# Editing a nanobody against a RelE/StbE family toxin

The nanobody covered a surface of a bacterial RelE/StbE family addiction module toxin where a strand lay beside helices. The strand offered backbone hydrogen bonds, while the helices presented a mixture of charged and hydrophobic side chains. All structures and outcomes described here were computed, and none was measured experimentally.

Target sequence: MIYEVRYDELALKQLKKMDRATKELIISYIEKNLVGTENPRLKGKPLVRNLADLWRYRVENYRIIAEINGNEITIFILEVEHRSKIYKKS

Starting nanobody sequence: QVKLEESGGGLVQAGGSLRLSCAASERDSDINRMAWFRQAPGAEREFVAVISLYSGITYYADSVKGRFTISRDNAKVTVYLQMNNLKREDTAVYFCAVQGLGLVSIRASGFDYWGQGTQVTVSS

In silico complex, binder last:
């Protein structure tokens, strides 16, 4: 089975605020690794420990928060945000 | 609102080649992917090829792999379909379509704007 990708309105607004180079970096990652994938969990990690449907991916200083819906075979891109170097904890 | 203008269709003998072009008007829309679909008389509209304007990644229908090439002009919002080794079954009206960021799909329902189409006729 291959997954489709949908962007939530928040993620679209976040991308619109980014410069062209950053937007291209993030969108290219999504299209290369998530669009049409048979395994959306091959990369990235769970956002919350025990919630396998909420996933995060890392692209340089940005993270992508996604919901993986196996019933609809769709990855929903919920948020794209810059990682704060001052306040981030792994 | 995006306007699409296709060109390059026509009559060609089997085994021949054609190059289709589709130019999109530049608006405030955030075009992500551009694709070609085709429709033969009495048939449903069929996906042919797609290219991402951000990543350059392409995808082709099985029926055209190895014969057709989709490409883009980085300086313009324009895509091309190079069709080689044409067969009678390639006869159809070819439509250009664009897709924004919200939905990434190869289904016709996932494309927001469509051109008027250009006829390609392959004779024996």
């Amino acid at each position: 089975m291959i997954y489709e990708v949908r962007y939530d309105e928040l993620a679209l607004k976040q991308l619109k605020k980014m410069d062209r180079a950053t937007k291209e970096l993030i969108i290219s990652y999504i299209e290369k690794n998530l669009v049409g994938t048979e395994n959306p969990r091959l990369k990235g990690k769970p956002l919350v420990r025990n919630l396998a449907d909420l996933w995060r991916y890392r692209v340089e200083n940005y993270r992508i928060i996604a919901e993986i819906n196996g019933n609809e075979i769709t990855i929903f891109i919920l948020e794209v945000e810059h990682r704060s170097k001052i306040y981030k904890k792994s | 609102q995006v306007k699409l203008e296709e060109s390059g269709g026509g009559l060609v003998q089997a085994g021949g080649s054609l190059r289709l072009s589709c130019a999109a008007s530049e608006r405030d829309s955030d075009i992500n992917r551009m694709a070609w679909f085709r429709q033969a008389p009495g048939a449903e509209r069929e996906f042919v090829a797609v290219i991402s304007l951000y990543s350059g990644i392409t995808y082709y229908a099985d029926s055209v792999k190895g014969r057709f090439t989709i490409s883009r002009d980085n300086a313009k919002v324009t895509v091309y379909l190079q069709m080689n080794n044409l067969k009678r079954e390639d006869t159809a009206v070819y439509f250009c379509a664009v897709q924004g960021l919200g939905l990434v799909s190869i289904r016709a329902s996932g494309f927001d704007y469509w051109g008027q189409g250009t006829q390609v006729t392959v004779s024996s």

Residues were numbered sequentially along each chain, without an antibody numbering scheme. Each variant was made from the parent sequence, meaning the best nanobody design at that point.

## Y to F at position 54

The variant with Y to F at position 54 was predicted to bind about as well as the parent sequence, which was retained. Either ring in CDR2 rested against target E24 and I27, suggesting that the hydroxyl contributed little. Binder V104 also gained contact with target Y7.

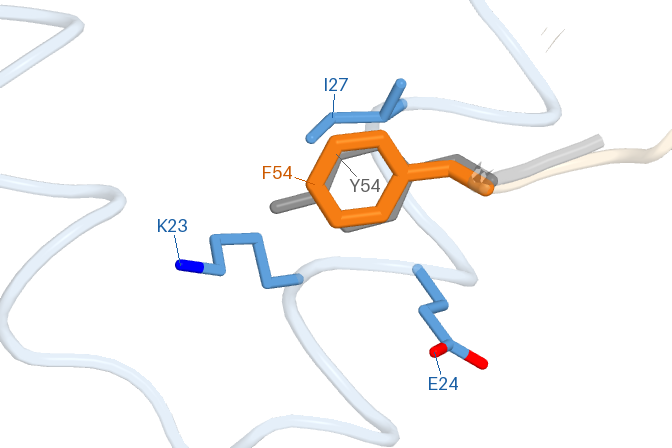
Y to F at position 54, with the old side chain gray, the new one orange, and target K23, E24 and I27 blue. Throughout, dashed lines are the polar contacts of just the one model drawn; a bond that most other predictions lack is treated as absent in the text.

## S to D at position 29

S to D at position 29 left predicted binding essentially unchanged and was not kept. Neither side chain at this CDR1 position engaged the target steadily, so the added charge apparently found no partner.

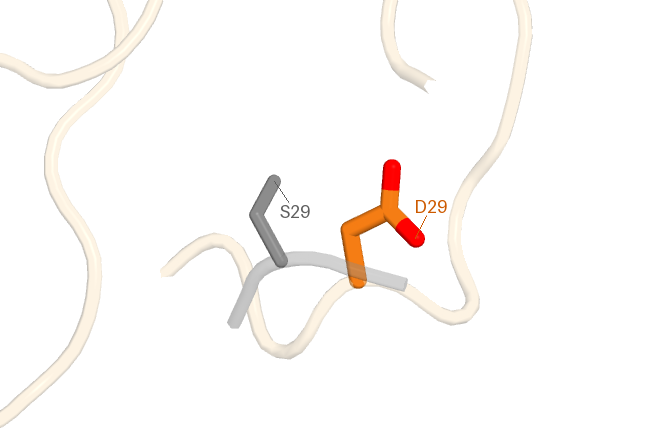
S to D at position 29, with no target residue close enough to draw.

## L to P at position 101

With L to P at position 101, the binder underperformed the parent sequence in the prediction. The CDR3 leucine had nestled against target Y7, L12 and I27, whereas the variant could not be placed reliably. Proline probably reached this hydrophobic patch poorly and constrained the loop.

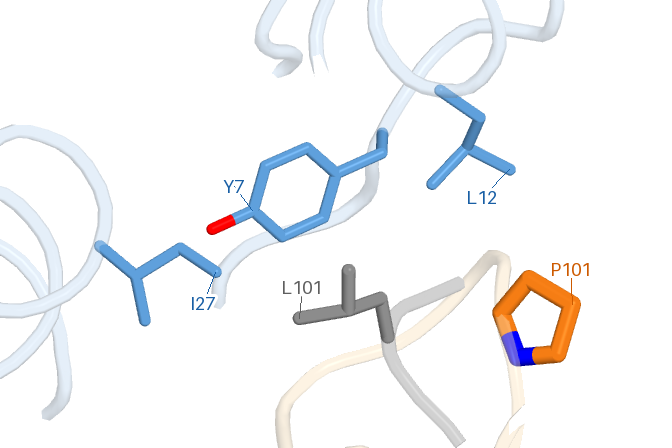
L to P at position 101, beside target Y7, L12 and I27.

## S to K at position 52, G to I at position 102, S to K at position 105

The variant combining S to K at position 52, G to I at position 102 and S to K at position 105 was predicted to bind far worse. Binder S52 in CDR2 and S105 in CDR3 had hydrogen-bonded to target E31 and E4, respectively, while binder G102 paired backbones with target Y7. No dependable complex emerged, so the loss could not be assigned to one edit.

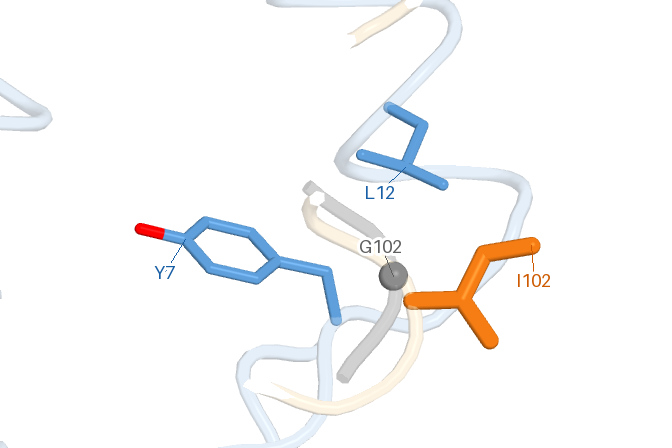
G to I at position 102, beside target Y7 and L12.

## I to H at position 57

I to H at position 57 impaired predicted binding. The CDR2 isoleucine had lain against target E31 and K32, but histidine left the binding geometry uncertain. A polar ring may have suited the aliphatic stems of those charged residues less well.

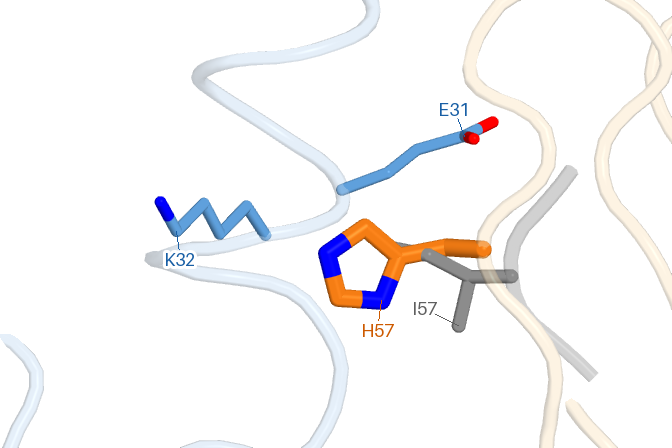
I to H at position 57, beside target E31 and K32.

## S to R at position 52

With S to R at position 52, predicted binding fell far below that of the parent sequence. Serine had hydrogen-bonded to target E31, and the variant had no credible docked arrangement. Although arginine complements glutamate in charge, it was probably too large for this site.

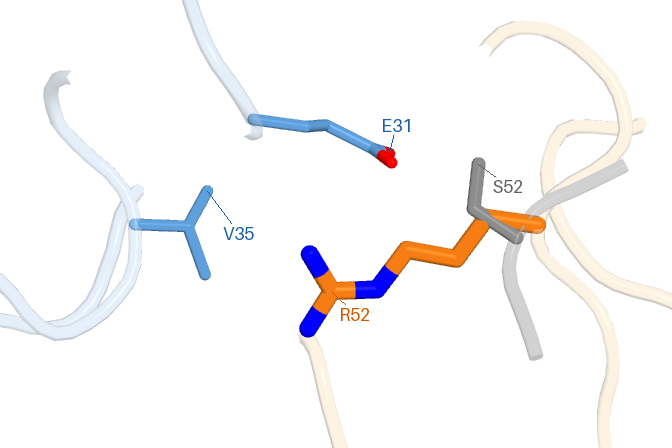
S to R at position 52, beside target E31 and V35.

## L to Y at position 101, S to R at position 105, R to N at position 107

The variant with L to Y at position 101, S to R at position 105 and R to N at position 107 was expected to bind far worse. These CDR3 edits replaced the leucine on the hydrophobic patch and both partners of target E4, including the salt-bridging arginine. The resulting complex was too uncertain to interpret, and the individual effects remained unresolved.

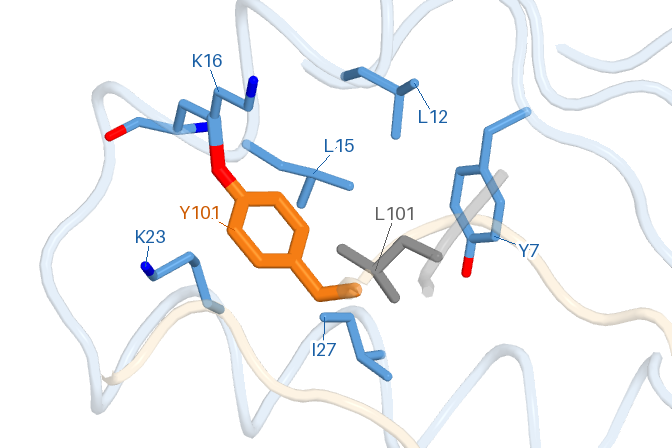
L to Y at position 101, among target Y7, L12, L15, K16, K23 and I27.

## S to R at position 55

S to R at position 55 severely weakened modelled binding. The CDR2 serine had sat against target S28 and hydrogen-bonded to target E31. The variant found no convincing placement, plausibly because arginine crowded this close approach to the helix.

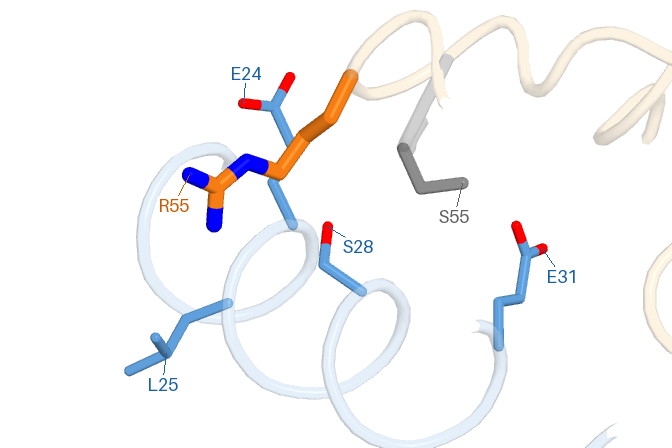
S to R at position 55, beside target E24, L25, S28 and E31.

## L to Q at position 101

With L to Q at position 101, the binder was predicted to trail the parent sequence by a wide margin. No trustworthy contacts replaced those of leucine with target Y7, L12 and I27. Glutamine is similar in size, so its polarity was the likely liability.

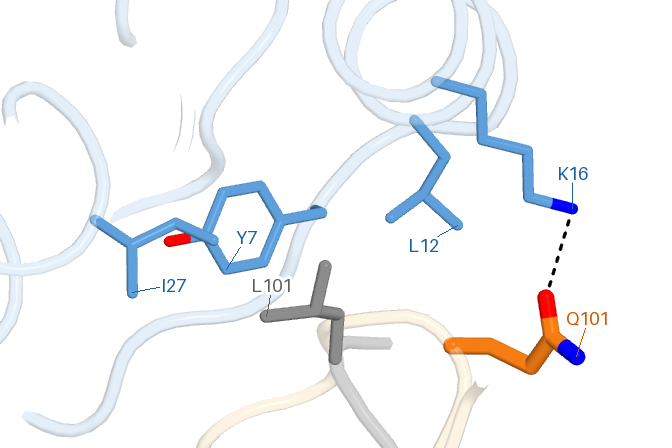
L to Q at position 101, beside target Y7, L12, K16 and I27.

## S to D at position 29, Y to F at position 54, I to N at position 106

The variant with S to D at position 29, Y to F at position 54 and I to N at position 106 was predicted to bind better and became the parent sequence. Binder F54 now met target R20 and K23 as well as E24 and I27, and binder D29 grazed target R20. Binder Y59 gained a hydrogen bond to the backbone of target V35, and binder S105 settled against target E4.

Position 106 in CDR3 made no lasting target contact before or after. Because the other two edits had been neutral separately, the gain may have come indirectly from the asparagine or from the combination.

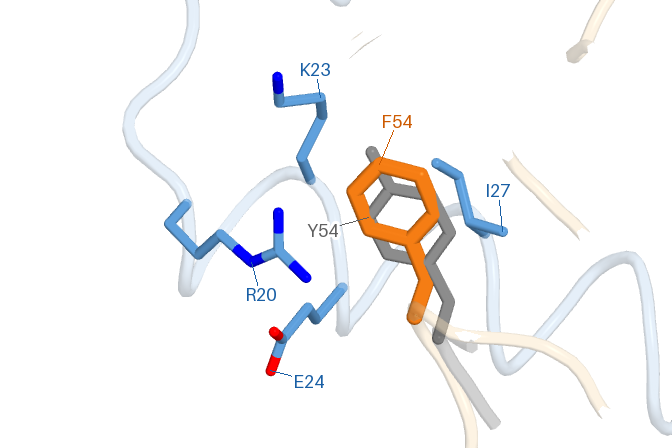
Y to F at position 54, beside target R20, K23, E24 and I27.

## G to H at position 102

G to H at position 102 made little difference to predicted binding and was not adopted. The backbone hydrogen bond to target Y7 gave way to glancing contacts with target V5, R6 and Y7, which perhaps offset its loss.

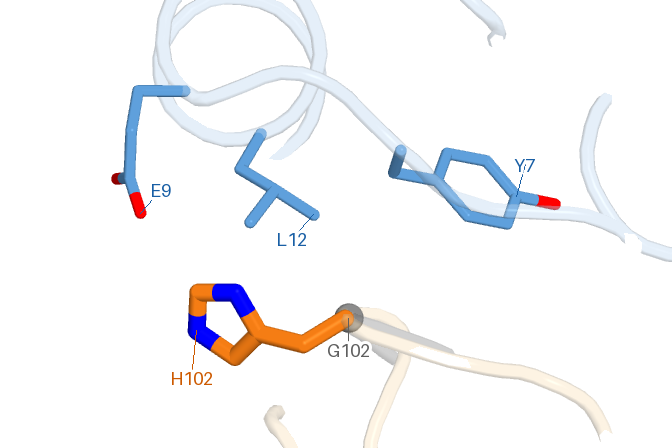
G to H at position 102, beside target Y7, E9 and L12.

## G to A at position 110

With G to A at position 110, the binder outperformed the parent sequence in the prediction, and the edit was carried forward. Neither residue touched the target consistently, so contacts did not explain the gain. Alanine allows less backbone freedom than glycine and may have steadied CDR3.

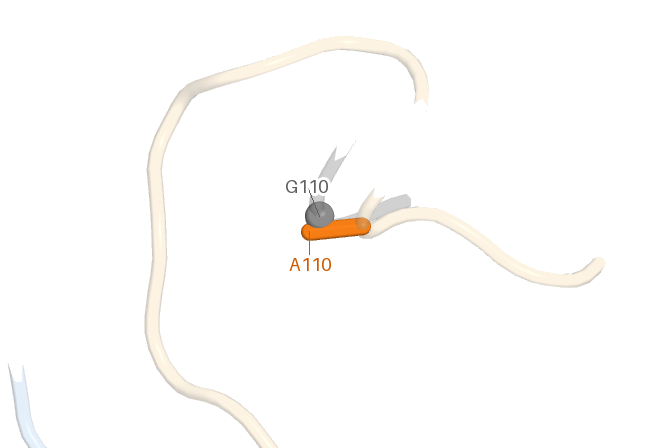
G to A at position 110, with no target residue close enough to draw.

## S to P at position 52

The variant with S to P at position 52 was predicted to bind worse. Proline touched target E31 but could not donate a hydrogen bond. That glutamate also lost its hydrogen bond from binder S55 and its contact with binder I57, and a new salt bridge to binder R33 apparently did not compensate.

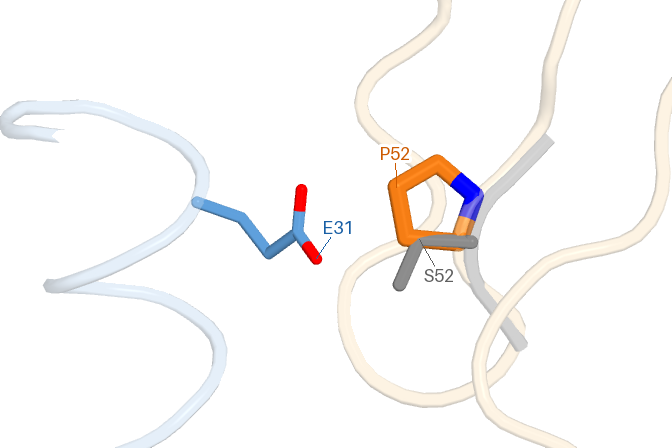
S to P at position 52, beside target E31.

## D to L at position 29, F to W at position 54, L to S at position 101

Together, D to L at position 29, F to W at position 54 and L to S at position 101 greatly impaired computed binding. Tryptophan kept the partners of phenylalanine, but binder L29 lost the faint contacts with target R20 and K23, and binder S101 reached only target L12. Binder N32 lost its hydrogen bond to target E31, while binder D30 gained a salt bridge to target K23. Poorer coverage of the hydrophobic patch fitted earlier results at position 101, although this variant did not isolate it.

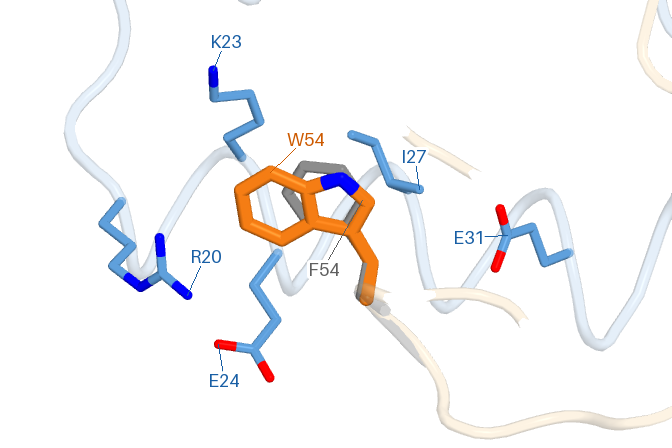
F to W at position 54, beside target R20, K23, E24, I27 and E31.

## G to R at position 100

With G to R at position 100, the binder was predicted to surpass the parent sequence and replaced it. Neither residue at this CDR3 position held a target contact, suggesting an indirect effect. Binder D30 formed a salt bridge with target K16 and binder V104 gained contact with target V5, although binder L101 lost contact with target L12.

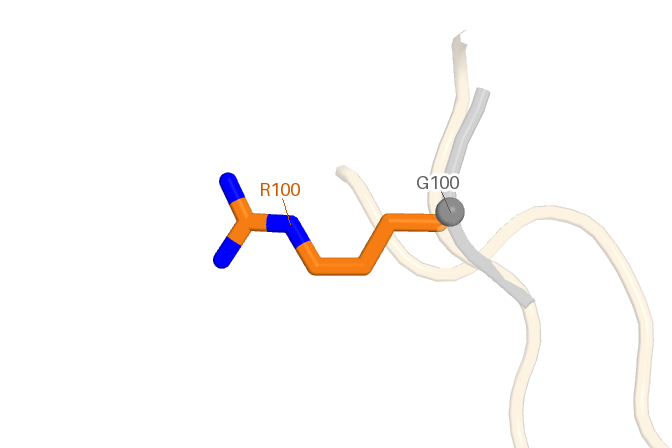
G to R at position 100, with no target residue close enough to draw.

## L to T at position 103

L to T at position 103 scarcely moved predicted binding and was not retained. This CDR3 residue exchanged packing against target R6 for a hydrogen bond to it, suggesting that either interaction could serve. The salt bridge between binder D30 and target K16 disappeared.

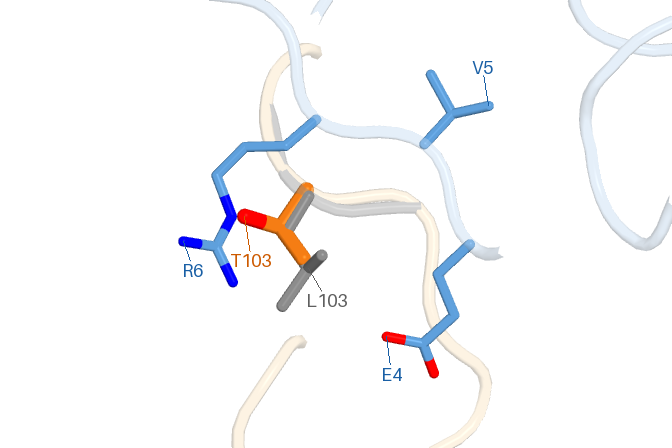
L to T at position 103, beside target E4, V5 and R6.

## The accumulated edits

The best design carried S to D at position 29, Y to F at position 54, G to R at position 100, I to N at position 106 and G to A at position 110. It was predicted to bind far better than the starting nanobody, with a confidently modelled interface.

Final sequence: QVKLEESGGGLVQAGGSLRLSCAASERDDDINRMAWFRQAPGAEREFVAVISLFSGITYYADSVKGRFTISRDNAKVTVYLQMNNLKREDTAVYFCAVQRLGLVSNRASAFDYWGQGTQVTVSS

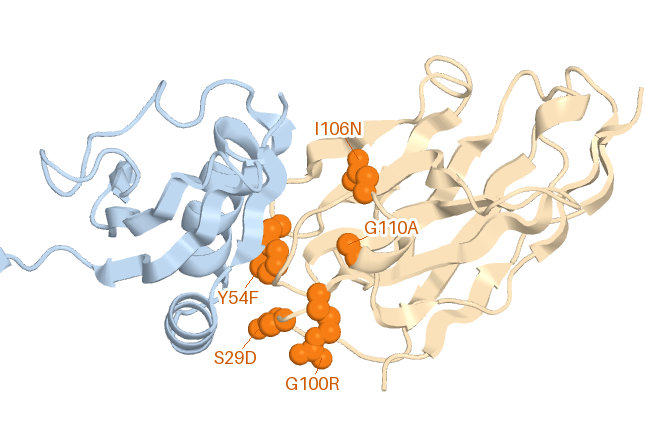
The final complex, with the target pale blue, the binder pale orange, and side chains that differ from the start as orange spheres.

On the helical surface, the predictions favored small hydrogen-bonding side chains around target E31, supplied by binder N32, S52 and S55. They also favored aliphatic residues at binder positions 57 and 101, and an aromatic ring at 54 covered target R20, K23, E24 and I27 in the best design. Along the strand, binder G102 and V104 paired backbones with target Y7 and V5, while binder S105 and R107 engaged target E4.

Binder positions 102 and 103 tolerated some change, and the gains from single edits came from arginine at 100 and alanine at 110, both without steady target contact. The predictions argued against arginine at binder positions 52 and 55 despite the nearby negative charge, against proline at 52 or 101, and against polar replacements at 57 or 101.